Design review of a minibinder against a putative signal transduction protein from Kineococcus

The target was a putative signal transduction protein from Kineococcus, possibly a single domain of it.

Target sequence: MSGPTPDPALVPTSLPAAVEVLGRVSAALDDLPSHRPVAAKVIAEADDHLSDARSLGRTLSFDPALTARVLRLANSAYFGLSGRVSAPAFAVTVVGFSTVRSLAVSAMAGLDEVPEALEGFWERSVMTAVAAAELAPRLRAGAPDAFSVGLLARLGQALLVRCDPVEYPLLTAAAADREELLAAENRRYGVPHTRVSAEALAAWAFPDELSEAMAQVDRPGWAGPLATSVRLGLELAERALDPARTPRPADQLSSGHVRDAELDALRPGVVRTAGELVQLLTS

Starting binder sequence: DDDDDERRRLQRRLVESIEEYLRAVQRRDRRDRRSSSSSSSSSSRRKDEGEIRVLKRLLRYEKKALDN

Structure prediction before any mutation:
Amino acid sequence: MSGPTPDPALVPTSLPAAVEVLGRVSAALDDLPSHRPVAAKVIAEADDHLSDARSLGRTLSFDPALTARVLRLANSAYFGLSGRVSAPAFAVTVVGFSTVRSLAVSAMAGLDEVPEALEGFWERSVMTAVAAAELAPRLRAGAPDAFSVGLLARLGQALLVRCDPVEYPLLTAAAADREELLAAENRRYGVPHTRVSAEALAAWAFPDELSEAMAQVDRPGWAGPLATSVRLGLELAERALDPARTPRPADQLSSGHVRDAELDALRPGVVRTAGELVQLLTS
Amino acid sequence: DDDDDERRRLQRRLVESIEEYLRAVQRRDRRDRRSSSSSSSSSSRRKDEGEIRVLKRLLRYEKKALDN
């Protein structure tokens, strides 16, 4: 134990808990690459500054299940190239490095196969990705990065189930909605699951902009275009999938940049597209 | 407005707490290095290095939030 002062009563109780859980998550993150080594290599190589689509496509081709997901996404109506993409390198070009990296993380962490305690996990994650990507241009953020951060926003839940397998499922079962879950996580761990997601992105050398945006998603106040796009994407997904929940006003979530009417207008298209993409990204 | 001032004050105190915690872990790490025999201290050193890394990232994120 090493609080800021000798007297533990003067140390915020949340800080030692945060250091402890993030440390446990870091240890678990060292183990995940061994389960899908090609996906781990794709994550490491998906750097716009240091690699090209041909090289990444070659690495990708050694994991047929991941390749099939990337090809199906590249051929979806969402990216506008129906049935014309057959080469992994071209698929990388179509969907972008950020998207490929996030799909590789989803495969490596098994995000389409999470424990029953996290029911609806993949559907919510895909819907958040689609919603964030649709909102991103309105906020002057990049759509591929918003898709990626949105897709991975709930990664921290998958990691917390792994690291705290007895108590974390109890927290999820007791919470009536996402906001109650975040409050329970803050009480127990000192951080919400999206901060755990940010730790994973940083540990896997995602661009700092993405991990920083992830860390800000569930914080109040303006957090920049990318984090705000994902925050609104999370809100839209919860509105669509939890009708008993009291919605959070979009103007408060976006510091006035987006209104509820704008989310309402996007919702039918987002729901339809996410439903299609869940089918493409699960098998 | 008064809520903004209180939020910034609380955030500043959090940043200061993280800084003090980080300094404490760094002092412990330096003592462990000076007193090291090889095998028992390497496990402690890896834990300290992990905590320092986590605290530095936490500090960066909380400082960024202070600008908001």

Every structure and binding outcome described here was computed, and none was measured.

For the Y21A+L58W mutant, the predicted strength of binding stayed about the same. Y21, on the binder's first helix, had rested against target L15, P16 and V19, whereas alanine only grazed L15. On the second helix, the large tryptophan at 58 lay against target T13, L15, A18, V191 and R195, where leucine had made only glancing contact. The gain may have offset the loss, but neither change was tested alone. The starting design remained the running best.

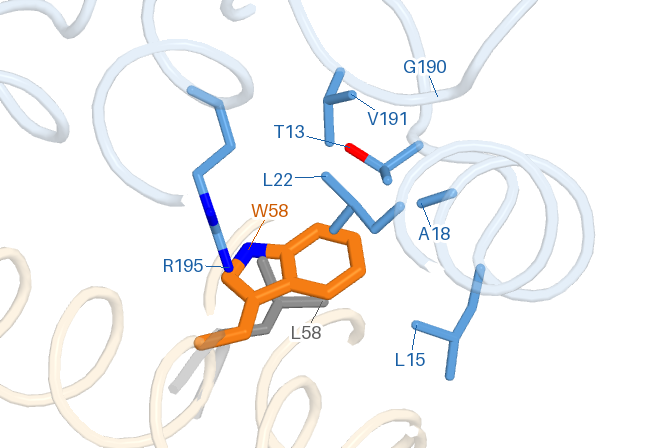
L58W is shown near target T13, L15, A18, V191 and R195, with the old side chain gray, the new one orange and target residues blue. Each close-up shows one of several predicted models, with close polar atoms joined by dashes; some don't hold up in repeat predictions, and the text doesn't count them.

With R7Y+S17E adopted, the target was predicted to be held more tightly. R7, early in the first helix, had found no lasting partner, while tyrosine packed against target V11 and P220. Binder L14 also picked up target P12. E17 merely brushed target L15, as serine had. An aromatic ring suits valine and proline surfaces, so R7Y was the likelier contributor, though the pair was not separated. Both changes were carried forward.

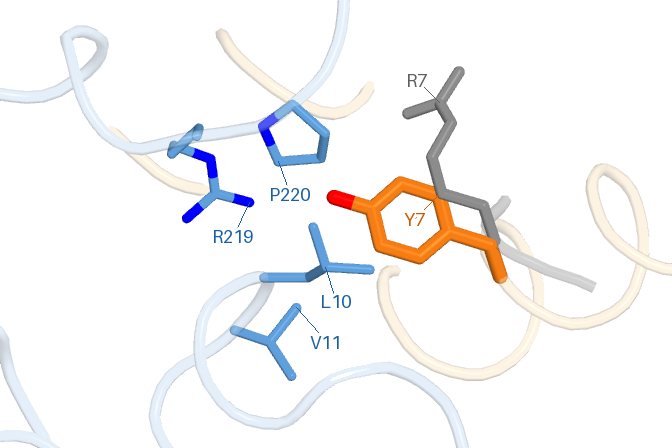
R7Y is shown with target L10, V11, R219 and P220.

The Y7M+V54M mutant's modelled grip on the target was looser than before. Methionine at 7 kept target P220 but lost V11. Methionine at 54, on the second helix, met target L22 just as valine had, yet its neighbours suffered: binder R57 stopped packing against target E199, and binder L58 lost target L22. Binder L14 also let go of target P12. A flexible chain may have replaced the ring poorly at 7, or crowded the site at 54. Neither change was kept.

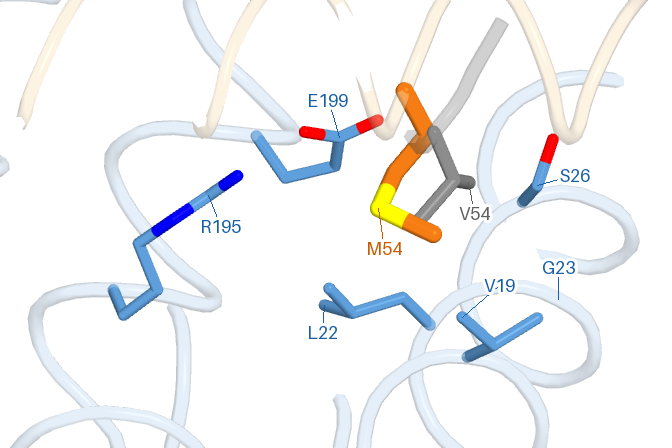
V54M is shown with target V19, L22, G23, S26 and E199.

Following L10S+Y21I, the target was expected to be bound worse than by the running best. Both changes lay on the first helix. Binder L10 had packed against target P6, and serine made no lasting contact. Isoleucine at 21 retained target L15 but gave up P16 and V19. Nonpolar contact was thus lost at both sites with nothing gained, a possible reason for the decline, although the cost could not be assigned to either. The mutant was dropped.

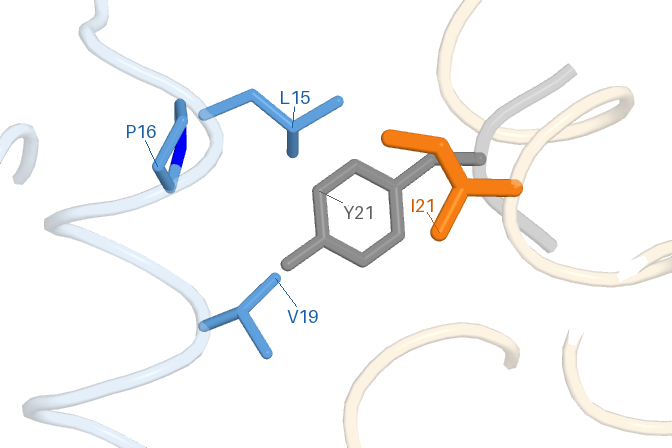
Y21I is shown with target L15, P16 and V19.

For the L14Y+Y21E mutant, the computed strength of binding grew greatly. Midway along the first helix, binder L14 had touched target V11 and P12, and tyrosine lay against T13 and L15 instead. Glutamate at 21 kept only target L15. On the second helix, binder L55 gained target L15 and binder Y61 formed a hydrogen bond to target S211, while binder A65 eased away from target R219.

Since E21 shed the same contacts as I21 had, touching target P16 and V19 from this position was evidently dispensable. The new ring at 14 may have seated the binder better around target L15, but the glutamate could also have contributed. This mutant became the running best.

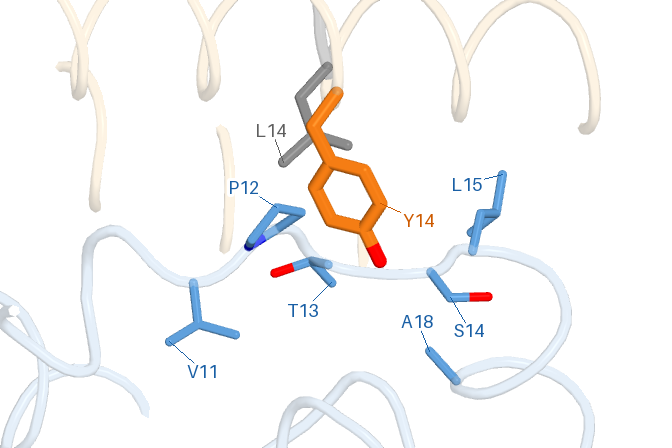
L14Y is shown with target V11, P12, T13 and L15.

With R57H+Y61F in place, the target was predicted to be held about equally tightly. Both residues sat on the second helix. Histidine at 57 still packed against target E199 and A202, with a hydrogen bond to E199 replacing arginine's salt bridge. Phenylalanine at 61 lost the hydrogen bonds to target S211 and Q216 and the contact with R195, but lay against A198, S211, E212 and A215. Binder R53 gained polar links to target S26 and D30, and binder R60 touched target D208. These exchanges apparently balanced, and the running best stood.

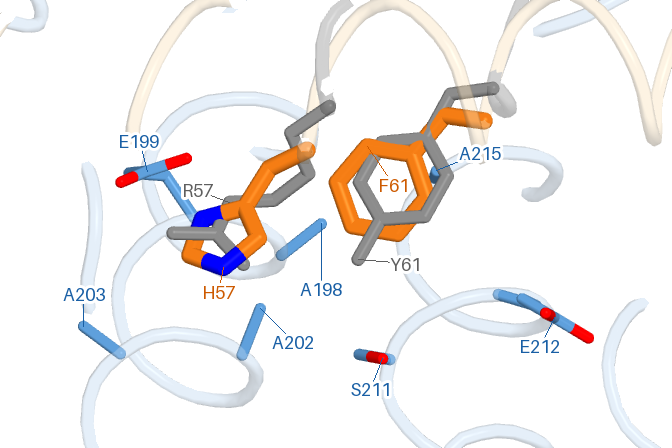
Y61F and R57H are shown with target A198, E199, A202, S211, E212 and A215.

The D3V+N68L mutant's predicted grip was no tighter or looser than before. Near the binder's N-terminus, valine only skimmed target L10, as aspartate had. In the C-terminal loop, N68 had hydrogen bonded to target Q216 and touched W222 and A223. Leucine, which has no polar side-chain group, packed against Q216 and A223 instead, and binder A65 regained target R219. Trading a polar contact for a nonpolar one at this edge brought no evident advantage, and the pair was not taken up at this point.

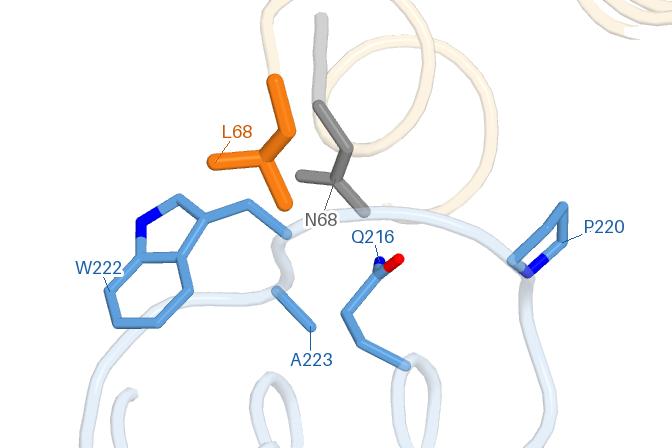
N68L is shown with target Q216, P220, W222 and A223.

Following R57H+A65S, binding was modelled as worse than that of the running best. H57 again hydrogen bonded to target E199, but this time missed A202. Serine at 65, near the end of the second helix, formed hydrogen bonds to target Q216 and R219, which alanine had hardly reached. Binder E62 gained a salt bridge to target R195, while binder Y61 lost its bond to target S211. The added polar contacts may have done little because such groups can bond to water just as well, but the contacts did not settle the cause. Both changes were set aside.

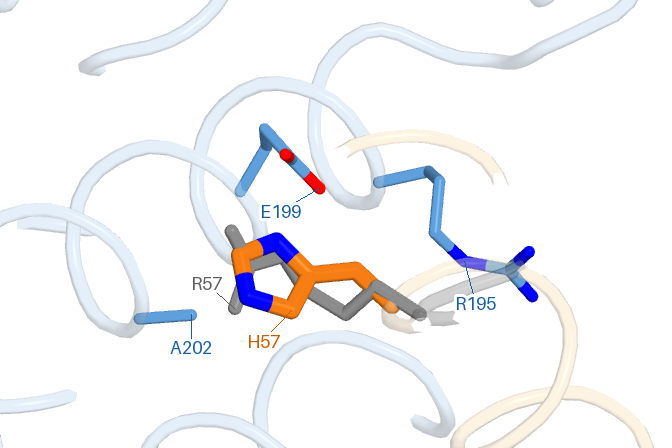
R57H is shown with target R195, E199 and A202.

For the D3A+Y7F+Y14E+R60K mutant, the predicted strength of binding shrank sharply. Alanine at 3 lost only a faint touch on target L10. Phenylalanine at 7 kept target A9 and P220 but lost L10 and the hydrogen bond that tyrosine had been making to R219. Glutamate at 14 gave up the packing against target T13 and L15, only grazing T13 and R219. Lysine at 60 preserved the salt bridge to target E212 and added one to D208. Binder Y61 lost its bond to target S211, and binder A65 regained target R219.

Replacing a ring with a charge beside target L15 looked the most damaging step, though the accompanying changes left that an inference. None was carried forward.

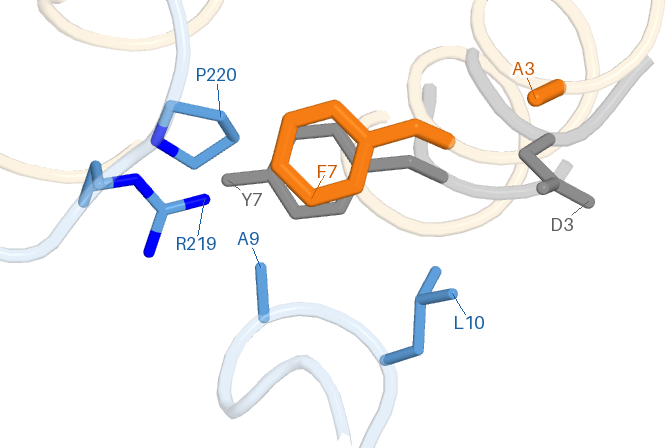
Y7F and D3A are shown with target A9, L10, R219 and P220.

With D3V+R57H+Y61F+A65S adopted, the target was expected to be held about as tightly as before. V3 had no stable partner. H57 bonded to target E199 and touched A202, and S65 again bonded to target Q216 and R219. F61 lay among target R195, A198, S211, E212 and A215, keeping a backbone hydrogen bond to Q216. Binder R53 reached target S26 and D30, while binder L55 lost target L15. The deficit of R57H+A65S disappeared once D3V and Y61F joined it, so the effect of that pair appeared to depend on its surroundings. The running best was unchanged.

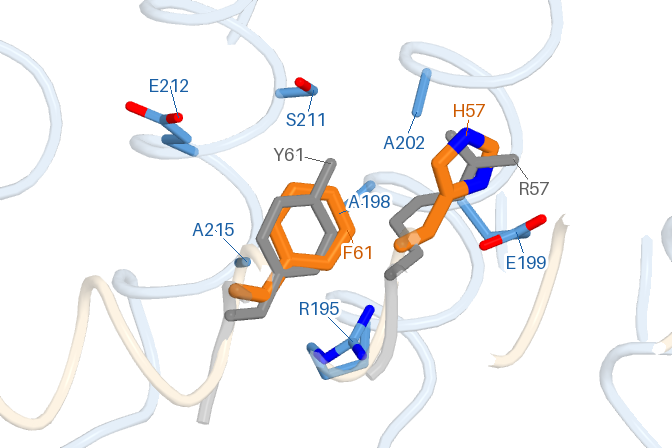
Y61F and R57H are shown with target R195, A198, E199, A202, S211, E212 and A215.

The G50I+R57H mutant's computed grip was about as tight as before. Glycine at 50, on the second helix, had made no steady contact, whereas isoleucine covered target G23 and A27, small residues that leave room for a bulky partner. H57 once more exchanged the salt bridge to target E199 for a hydrogen bond. Binder R46 paired with target D30, binder R53 bonded to target S26 and binder Y61 packed against target S211, but binder L55 lost target L15. The extra contact yielded no net gain, and the mutant was not kept.

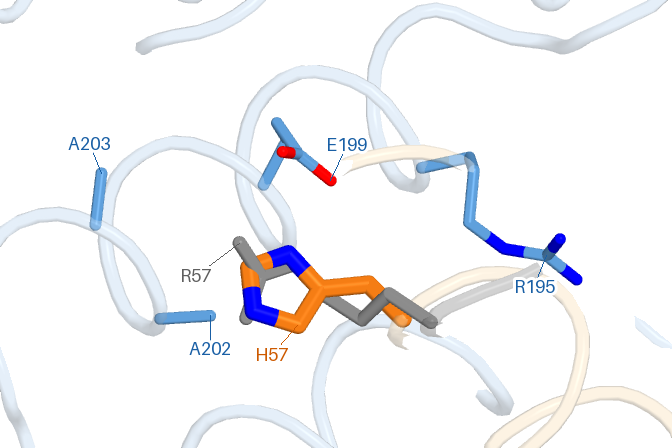
R57H is shown with target R195, E199, A202 and A203.

Following D3V+L10G+G50I+N68L, the target was predicted to be bound better than by the running best. V3 grazed target D7, and glycine at 10 removed a side chain that by then hardly touched the target. I50 again covered target G23 and A27, and L68 lay against target Q216 and A223. Binder R53 engaged target S26 and D30, binder Y61 packed against target S211, and binder L55 lost target L15.

D3V+N68L had been neutral, as had G50I alongside R57H. The gain could have come from I50 with R57 intact, from L10G, or from small effects adding up, and the contacts did not distinguish these. All the changes were carried forward.

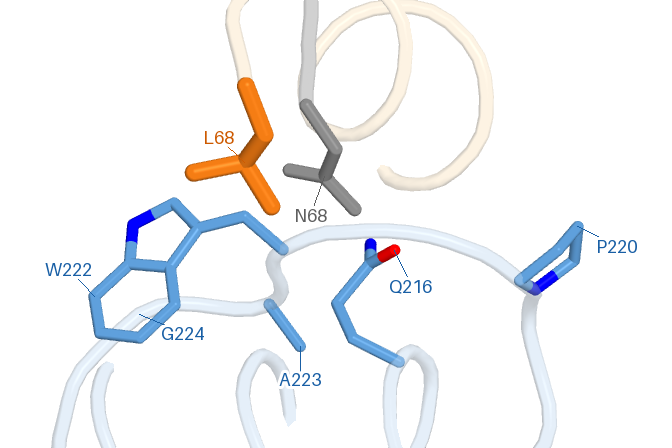
N68L is shown with target Q216, P220, W222, A223 and G224.

For the I18K+L58A+Y61F+E62Y mutant, the predicted strength of binding fell steeply. No reliable bound arrangement emerged, so only the former contacts could be read. Binder I18 had packed against target L15, binder L58 against target L22, and binder E62 had formed a salt bridge with target R219. The changes put a charge at the first site, shortened the side chain at the second and removed the charge at the third. Y61F, which removed the hydroxyl near target S211, had been tolerated in other mutants, so suspicion fell mainly on its companions. The mutant was discarded.

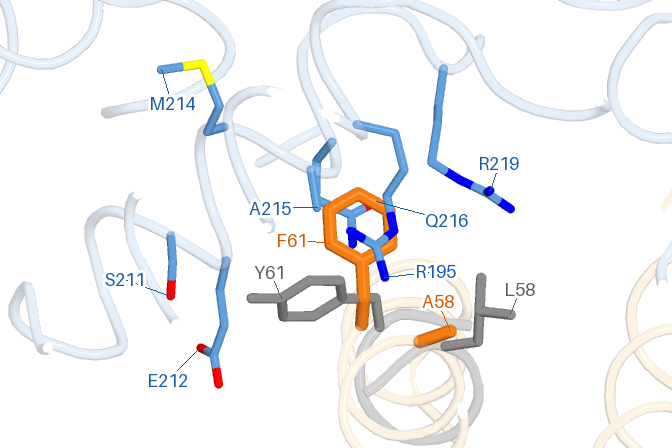
Y61F and L58A are shown with target R195, S211, E212, A215, Q216 and R219, with the mutant laid onto the earlier design's pose.

With R57H+Y61F applied to the updated running best, the target was modelled as held about equally tightly. H57 bonded to target E199 and kept A202. F61 lost the hydrogen bond to target S211 but retained its packing and its backbone bond to Q216, and added A198. Binder R60 now bonded to S211, binder Y7 gained target V11, and binder Y14 moved from target T13 to P12. The repeated tie suggested that the ring at 61 mattered more than its hydroxyl. The running best kept R57 and Y61.

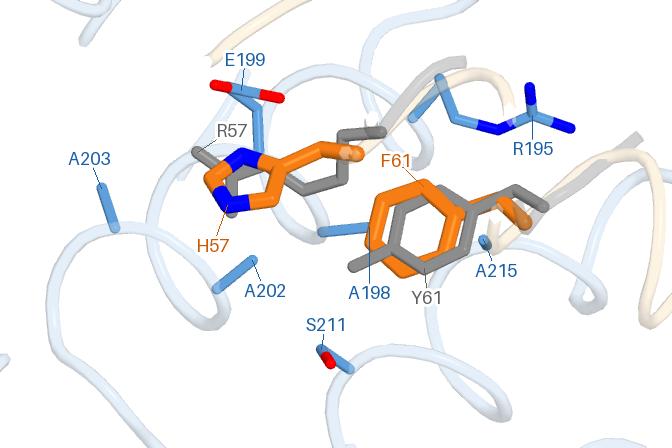
Y61F and R57H are shown with target R195, A198, E199, A202, S211 and A215.

The I18M+R57W mutant's predicted grip was far looser than before. Methionine at 18 still touched target L15. Tryptophan at 57 replaced the salt bridge to target E199 with a hydrogen bond, left A202 and lay against V25, S26 and L29, and the binder shifted on the target. Binder V54 gained target V19 and binder L58 gained target G190, but binder Y7 lost target P220 and binder Y14 lost target T13. Binder R60 lost its salt bridge to target D208 and came near the like-charged R195. Since histidine had often been tolerated at 57, tryptophan's bulk seemed a likelier cause than the lost charge, although I18M could not be excluded. Neither change was kept.

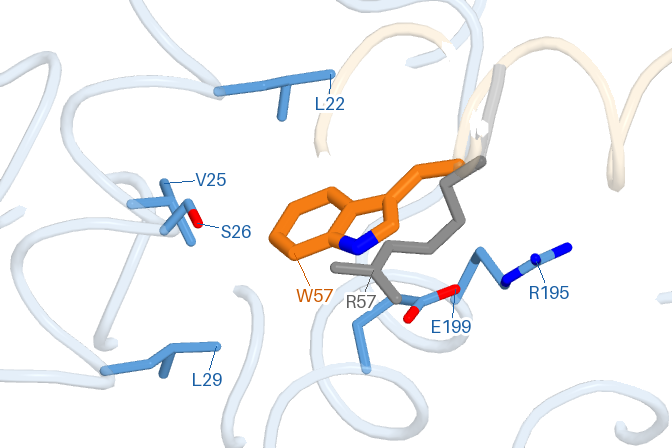
R57W is shown with target V25, S26, L29 and E199, with the old binder laid onto the new pose.

The best design overall carried D3V+R7Y+L10G+L14Y+S17E+Y21E+G50I+N68L. It was predicted to bind far better than the starting design, with a confidently modelled interface.

Final binder sequence: DDVDDEYRRGQRRYVEEIEEELRAVQRRDRRDRRSSSSSSSSSSRRKDEIEIRVLKRLLRYEKKALDL

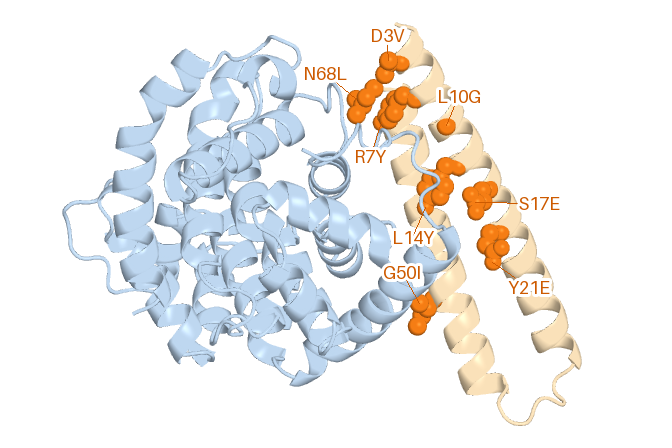
The whole final complex is shown with the target pale blue, the binder pale orange and the side chains that differ from the start as orange spheres.

The predictions favored a binder whose first helix presented tyrosine at 7 to target A9, L10 and P220, and tyrosine at 14 and isoleucine at 18 to the area around target L15. Position 21 did not need a ring. On the second helix, the favored design placed aliphatic side chains at 50, 54, 55 and 58 against target V19, L22, G23 and A27, and an aromatic ring at 61, tyrosine or phenylalanine, against target S211, E212 and A215. Complementary charges accompanied this packing: binder R46 and R53 faced target D30, binder R57 faced target E199, binder R60 faced target D208 and E212, and binder E62 faced target R219.

The predictions disfavored mutants that put a charge at 14 or 18, methionine at 7 and 54, or tryptophan at 57, or that cut back L58 and removed the charge at 62. Extra hydrogen bonds from serine at 65 brought no predicted gain. Because every change was tried in company, these preferences were firmer for the combinations than for any single residue.